Biochemist: The target is a DUF4926 domain-containing protein from Cyanophyceae: MNETIKLLDVVALTEDLPEVNLYRGQVGTIVEILAGGKAFEVEFCDPSGRTYESLGLQPEQFIVLYFAPVSRAYSSFQVNEPR

The starting minibinder is: SASTFPFFVLLKKKGEDLQELVYVEVVNKNIDEDEVLDILADILRNQFPDYEFSIEPLPAVDIEDEDVVEILKAFLKKIAQ

A model of the two together, with the target as the first chain:
């Protein structure tokens, strides 16, 4: 699956990196593919959108997340019966 | 093979009756499902601090767009109670 890691993929750390004040579960974005796809520059932003860390990571140091919003608000939940 | 572990995450903003359902896939990992759940919980705490959440693991099978729709229907039936 390393071949499918691409720009703008959302990733999360699987390990702590205390030397750069990053910890497991922190979410970042792939902003550059390095070393011919063997490493990746990941940018970590705070909630206001400021980058607080950016560094090269190996694929073993993160997991790729794929998010798809399904439903907003329970009040918009409807049983759409097929006809 | 490129296996994925799918989850539904139900998010509820604290103090409100609004809920959001998010489909999440974890791709290409060599870690056990319990550890993935722990990491996902950490992710949700960091990204949605104003929300309560529940994580529902789904069957670990190859999932295509049509399968997502059927899984969603089954999950929505469960939580509608």
């Amino acid at each position: 699956m390393n071949e499918t890691i691409k720009l703008l993929d959302v990733v999360a750390l699987t390990e702590d990196l205390p030397e750069v004040n990053l910890y497991r579960g922190q979410v970042g974005t792939i902003v550059e593919i390095l070393a011919g796809g063997k490493a990746f520059e990941v940018e970590f932003c705070d909630p206001s959108g400021r980058t607080y860390e950016s560094l090269g990571l190996q694929p073993e140091q993160f997991i790729v997340l794929y998010f798809a919003p399904v439903s907003r608000a329970y009040s918009s939940f409807q049983v759409n019966e097929p006809r | 093979s490129a296996s994925t572990f799918p989850f539904f995450v139900l998010l509820k903003k604290k103090g409100e009756d609004l809920q959001e359902l998010v489909y999440v896939e974890v791709v290409n990992k060599n870690i056990d499902e319990d550890e993935v759940l722990d990491i996902l919980a950490d992710i949700l705490r960091n990204q949605f601090p104003d929300y309560e959440f529940s994580i529902e693991p789904l069957p670990a099978v190859d999932i295509e767009d049509e399968d997502v729709v059927e899984i969603l229907k089954a999950f929505l039936k469960k939580i509608a109670q």

Structural biologist: All structures and binding outcomes here are computed predictions, not measurements.

Biochemist: What does V22L/N28F, in the binder's second strand, do to the starting design?

Structural biologist: Predicted affinity is about unchanged. Like the valine before it, L22 only grazes target F67, A68 and V70, now adding P69. F28 brushes target I63, where asparagine had no steady contact. Neither larger side chain settles against the target, and the starting design remains our template, the best so far.

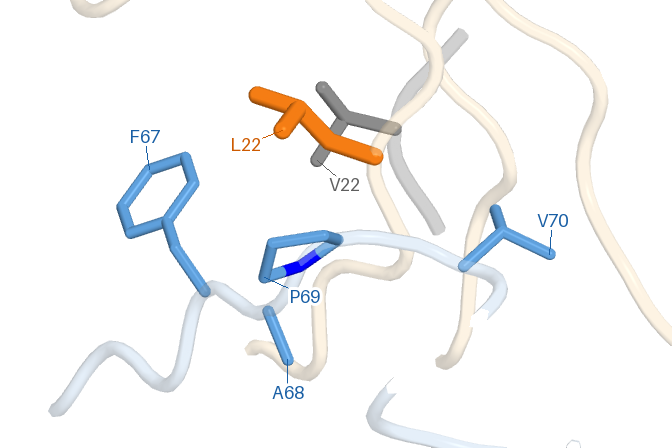
V22L near target F67, A68, P69 and V70, with the old binder superposed on the new pose, the old side chain gray, the new one orange and target residues blue. Here and below, any dashes link polar atoms that lie close in one sampled model; the text goes by what most predictions agree on, which may be fewer bonds.

Biochemist: And V22L by itself?

Structural biologist: That ranks better and becomes the template. Leucine now rests against target F67, although binder Y23 loses its packing with target A68. The longer hydrophobic side chain probably reaches the aromatic ring more easily than valine. The comparison also suggests that N28F cancels this gain.

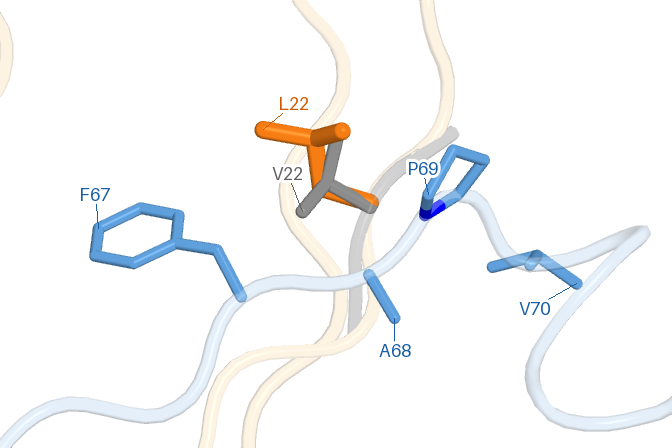
V22L with target F67, A68, P69 and V70.

Biochemist: What about A2N/D38E, in the N-terminal loop and first helix?

Structural biologist: The ranking hardly moves, so the template stays. Position 2 has no steady target contact with either residue. The longer E38 forms a salt bridge with target R24, which aspartate only skimmed. Binder D42 already pairs with that arginine, so another acid may add little.

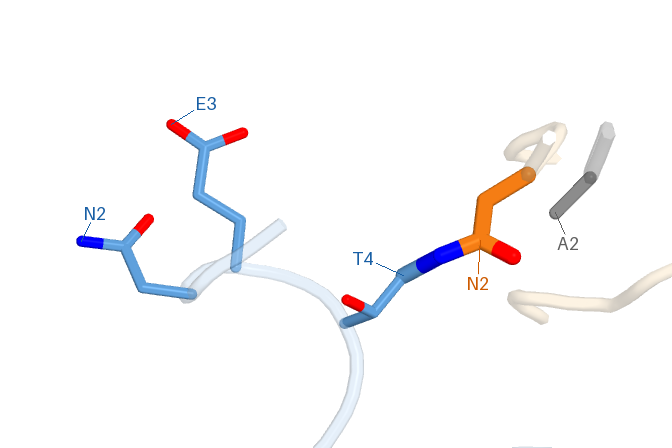
A2N beside target N2, E3 and T4.

Biochemist: How does Y23E/V27I, both in the second strand, fare?

Structural biologist: Far worse, and the mutant cannot be placed on the target with confidence. In the template, binder Y23 and V27 make backbone hydrogen bonds to target A68 and V64, pairing the strands, and the tyrosine lies against target Y66. Trading that ring for a charge might undermine the pairing, but either mutation could be responsible.

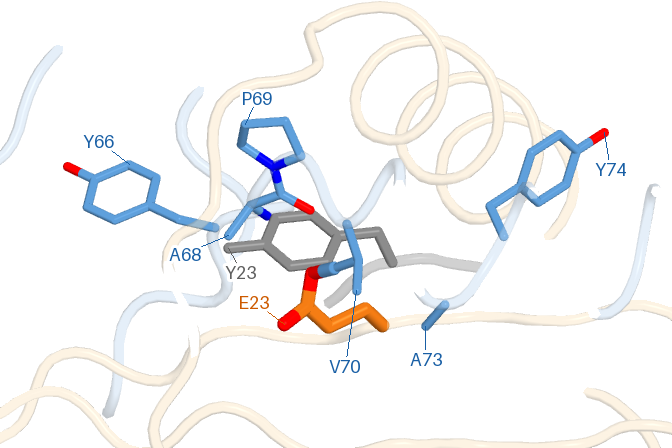
Y23E with target Y66, A68, P69, V70, A73 and Y74.

Biochemist: What happens with E35K/N46I in the first helix?

Structural biologist: Predicted affinity rises, and both mutations enter the template. N46 only brushed target G25 and Q26, whereas isoleucine fits against both. Glycine leaves the backbone exposed, which plausibly suits a nonpolar neighbor. K35 makes glancing contact with target T14, where glutamate had nothing steady. The contacts point toward I46, though the pair is not separated.

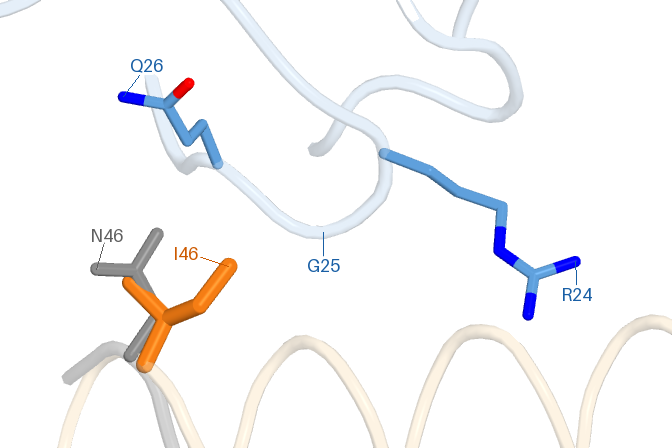
N46I with target R24, G25 and Q26.

Biochemist: And I43V/L72A, shortening a side chain in each helix?

Structural biologist: It ranks level with the template and is not kept. V43 retains isoleucine's contacts with target G25 and L65 but exchanges A12 for target V27. A72 gives up leucine's contact with target F77 and just grazes V70. The pose shifts: binder L22 gains target P69, while binder Y23 and V69 lose Y66 and F77. Gains and losses may cancel.

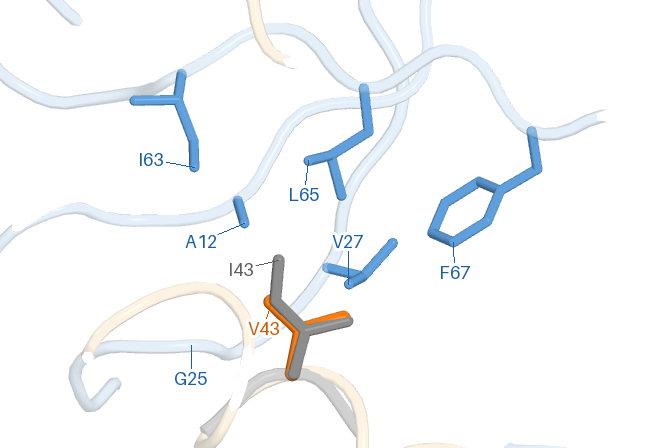
I43V among target A12, G25, V27, I63, L65 and F67.

Biochemist: What about Y23N/V69A, in the second strand and second helix?

Structural biologist: Predicted affinity falls sharply. N23 keeps the backbone bond to target A68 but loses tyrosine's contact with Y66. A69 scarcely reaches target F77, which valine sat against, and binder V68 loses target Y74. Both mutations remove hydrophobic surface, so the blame is uncertain, though both mutants lacking Y23 do very poorly.

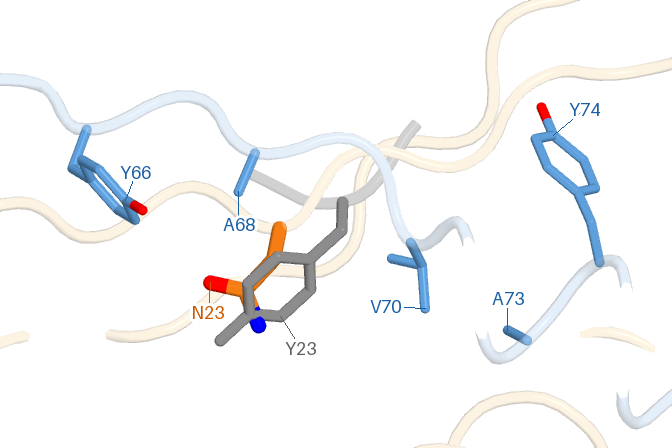
Y23N with target Y66, A68, V70, A73 and Y74.

Biochemist: Does A80L, at the end of the second helix, matter?

Structural biologist: No real change is predicted. Neither residue makes steady contact with the target, so the added hydrophobic surface apparently has nothing to cover.

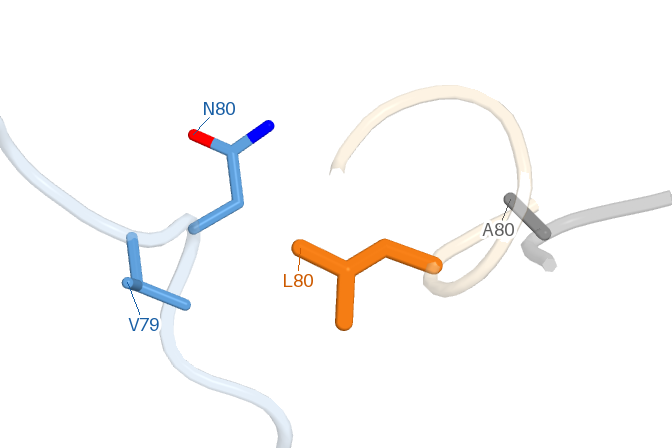
A80L with target V79 and N80.

Biochemist: How about A2Q/I46S, in the N-terminal loop and first helix?

Structural biologist: That is expected to reduce affinity. Q2 lies against target T4 and hydrogen bonds to it, where alanine only brushed it. Serine, however, loses isoleucine's packing with target G25 and Q26, keeping a faint touch on G25. That loss may outweigh the new bond, consistent with position 46 favoring nonpolar bulk.

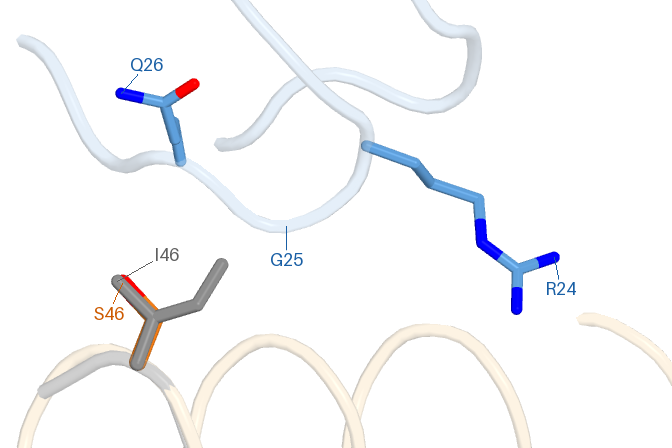
I46S with target R24, G25 and Q26.

Biochemist: And L21I/D42E, in the second strand and first helix?

Structural biologist: The mutant ranks far worse. I21 keeps leucine's backbone bond and packing with target V70. E42 keeps the salt bridge to target R24 but no longer nestles against it. Binder I46 also loses target Q26, and L72 loses target F77. These modest changes do not fully explain so large a drop.

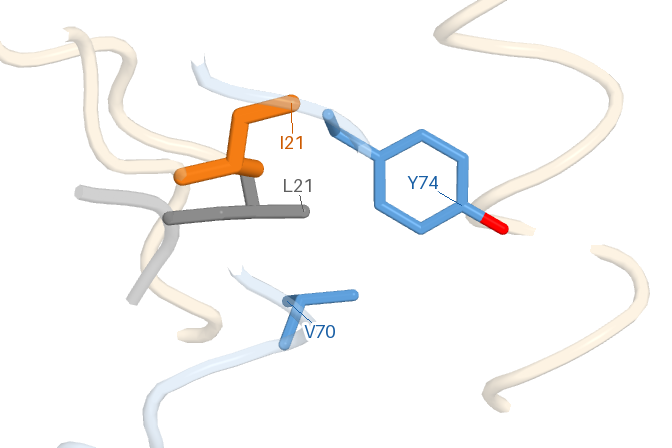
L21I near target V70 and Y74, with the old binder superposed on the new pose.

Biochemist: What does A2L/I43V do, in the N-terminal loop and first helix?

Structural biologist: Predicted affinity rises greatly, making this the new template. Alanine only skimmed target T4, but L2 reaches E3 and the hydrophobic I5. V43 keeps target G25 and L65 while releasing A12. Binder V27 now lies against target V64 and Y66, and K29 against P59, although binder Y23 and N28 lose Y66 and I63. Leucine may anchor the loop while valine lets the helix reseat. I43V gave no gain alongside L72A, and neither mutation here is tested alone.

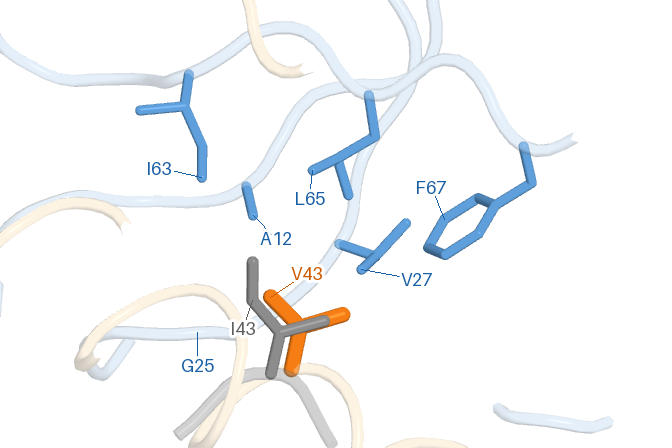
I43V with target A12, G25, V27, I63, L65 and F67.

Biochemist: What about V69E/K73R in the second helix?

Structural biologist: Predicted affinity holds steady, and the template stands. Valine contacts target Y74 and F77, while glutamate keeps only F77, perhaps through its methylene groups. Position 73 has no steady contact as lysine or arginine.

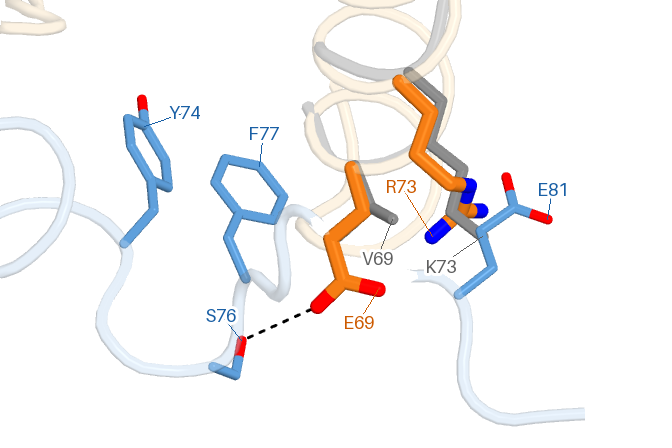
V69E/K73R with target Y74, S76, F77 and E81.

Biochemist: And E20H/K29R, in the second strand and the loop after it?

Structural biologist: It ranks worse. H20 loses glutamate's slight touch on target N80. R29 stays against target P59 but loses lysine's packing and salt bridge with E60. Binder L2 and V27 also lose target I5 and V64, while D42 settles against R24. The broken ion pair is a plausible cause; keeping the charge does not guarantee keeping the geometry.

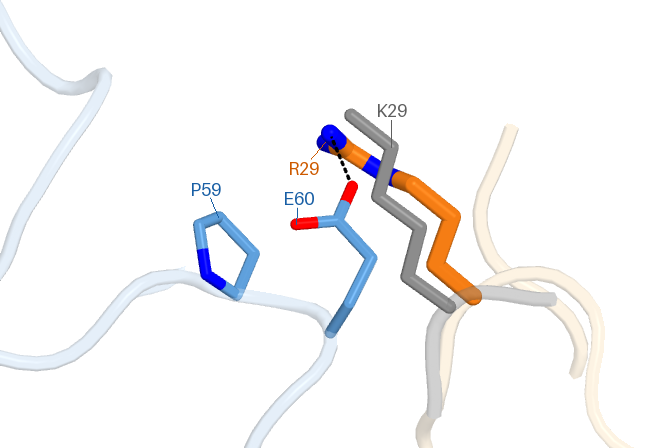
K29R with target P59 and E60.

Biochemist: How does E25L, in the second strand, compare?

Structural biologist: Predicted affinity falls. Leucine keeps glutamate's backbone bond and packing with target Y66 and adds M1. Other contacts appear too, but binder V27, V68 and V69 lose target V64, Y74 and F77, respectively. The second helix's looser hold on those rings may cost more than the new contacts return.

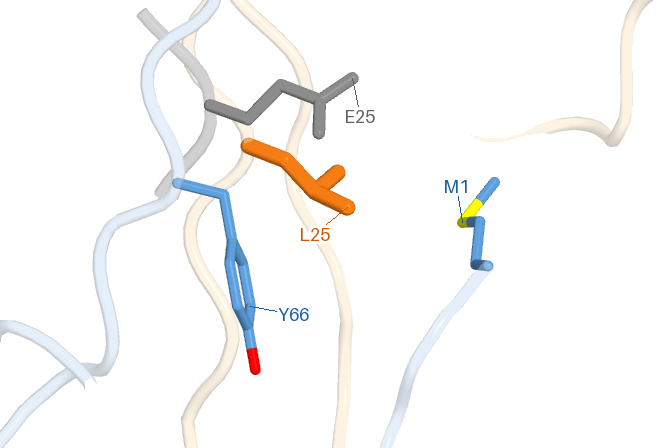
E25L with target M1 and Y66.

Biochemist: And E25N/D42E, in that strand and the first helix?

Structural biologist: This ranks worse as well. N25 preserves the bond and packing with target Y66, but E42 loses aspartate's salt bridge to target R24, only brushing it and G25. Binder V27 loses target V64, while N28 gains I63. Both mutants containing D42E decline, hinting that the shorter acid fits better, though it never changes alone.

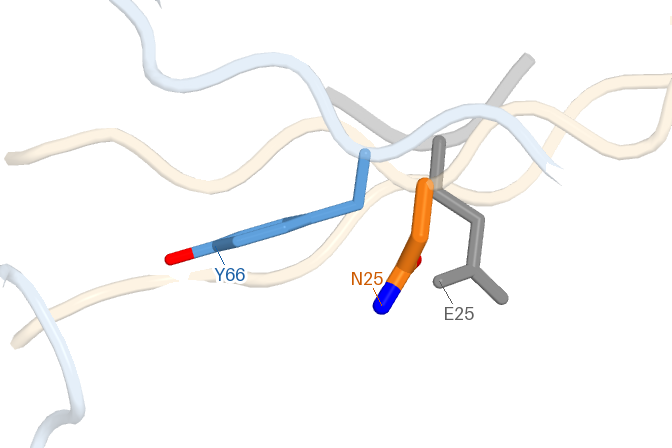
E25N with target Y66.

Biochemist: What about E25T?

Structural biologist: It ranks about the same and is not adopted. Threonine, which suits strands, maintains the backbone bond and packing with target Y66, so the negative charge seems dispensable. Binder V27 again loses target V64, so that loss alone probably does not explain the previous declines.

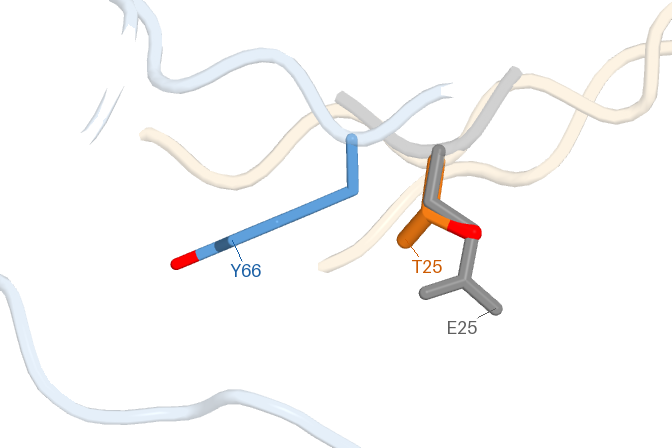
E25T with target Y66.

Biochemist: And K73R alone, in the second helix?

Structural biologist: It is expected to leave affinity much as it is. Arginine just reaches target N80, where lysine had no steady contact. This suggests that V69E was also roughly neutral in the earlier pair.

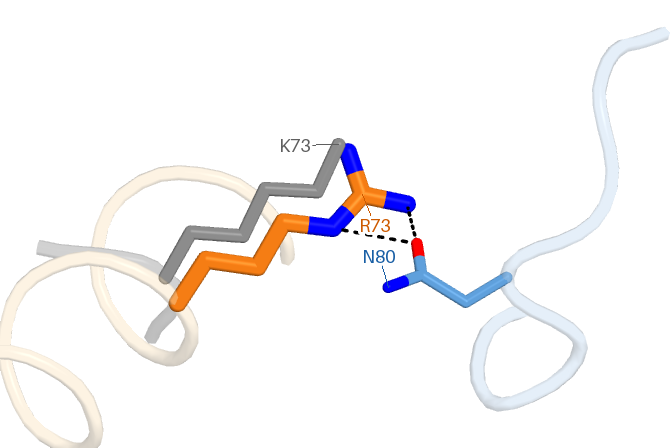
K73R with target N80.

Biochemist: What does L22F do in the second strand?

Structural biologist: The ranking is essentially unchanged. In this template, leucine only skims target F67 through V70, whereas phenylalanine lies against F67, A68 and P69. Binder V68 loses target Y74, perhaps offsetting that. The ring fits, but leucine stays.

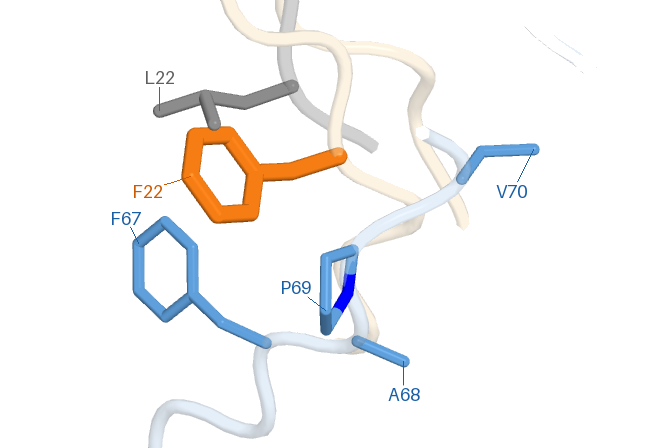
L22F with target F67, A68, P69 and V70.

Biochemist: And A80L, at the second helix's end, on this template?

Structural biologist: Again, predicted affinity barely moves. Neither alanine nor leucine engages the target steadily. Binder V69 and L72 lose contact with target F77, at no evident cost.

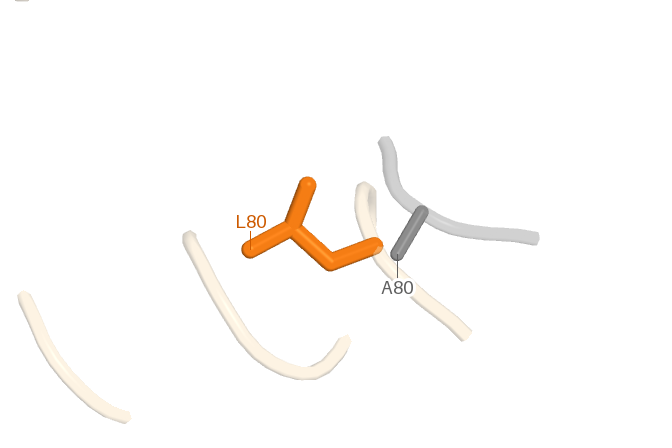
A80L, with no target residue close enough to be drawn.

Biochemist: Which design is best overall?

Structural biologist: The template carrying A2L/V22L/E35K/I43V/N46I, which ranks far better than the start and has a confidently predicted interface: SLSTFPFFVLLKKKGEDLQELLYVEVVNKNIDEDKVLDILADVLRIQFPDYEFSIEPLPAVDIEDEDVVEILKAFLKKIAQ

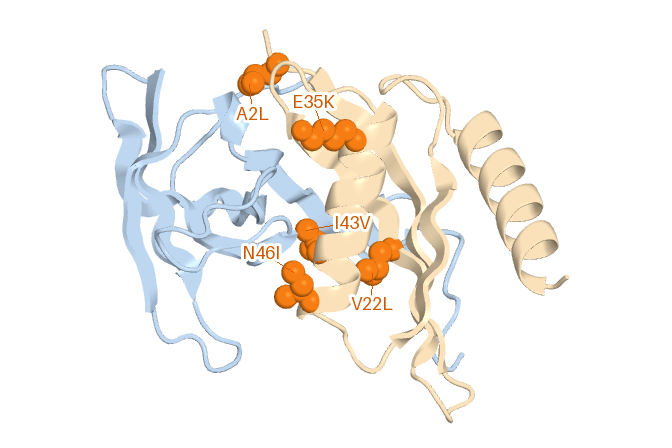
The whole final complex, with the target pale blue, the binder pale orange and side chains that differ from the start as orange spheres.

Biochemist: So what does this target want from a binder?

Structural biologist: The predictions favor a paired strand flanked by hydrophobic contacts. Binder L21, Y23, E25 and V27 make backbone bonds to target V70, A68, Y66 and V64, while binder V24 and V26 cover F67, I63 and L65. Position 22 prefers leucine to valine and accepts phenylalanine. Position 25 takes glutamate or threonine.

In the first helix, they favor nonpolar side chains: I39 against target T14, R24 and I63, V43 against G25 and L65, and I46 against G25 and Q26. Binder L2 adds contact with target I5, and the second helix's V68, V69 and L72 meet the rings of Y74 and F77. The salt bridges to preserve join binder D42 to target R24 and binder K29 to target E60.

They disfavor leucine at binder position 25 and probably phenylalanine at 28. On the weaker evidence of paired mutations, avoid polar replacements for Y23, serine at 46, and the seemingly conservative L21I, K29R and D42E. The changes tried at 73 and 80, which have little or no target contact, bring no predicted gain.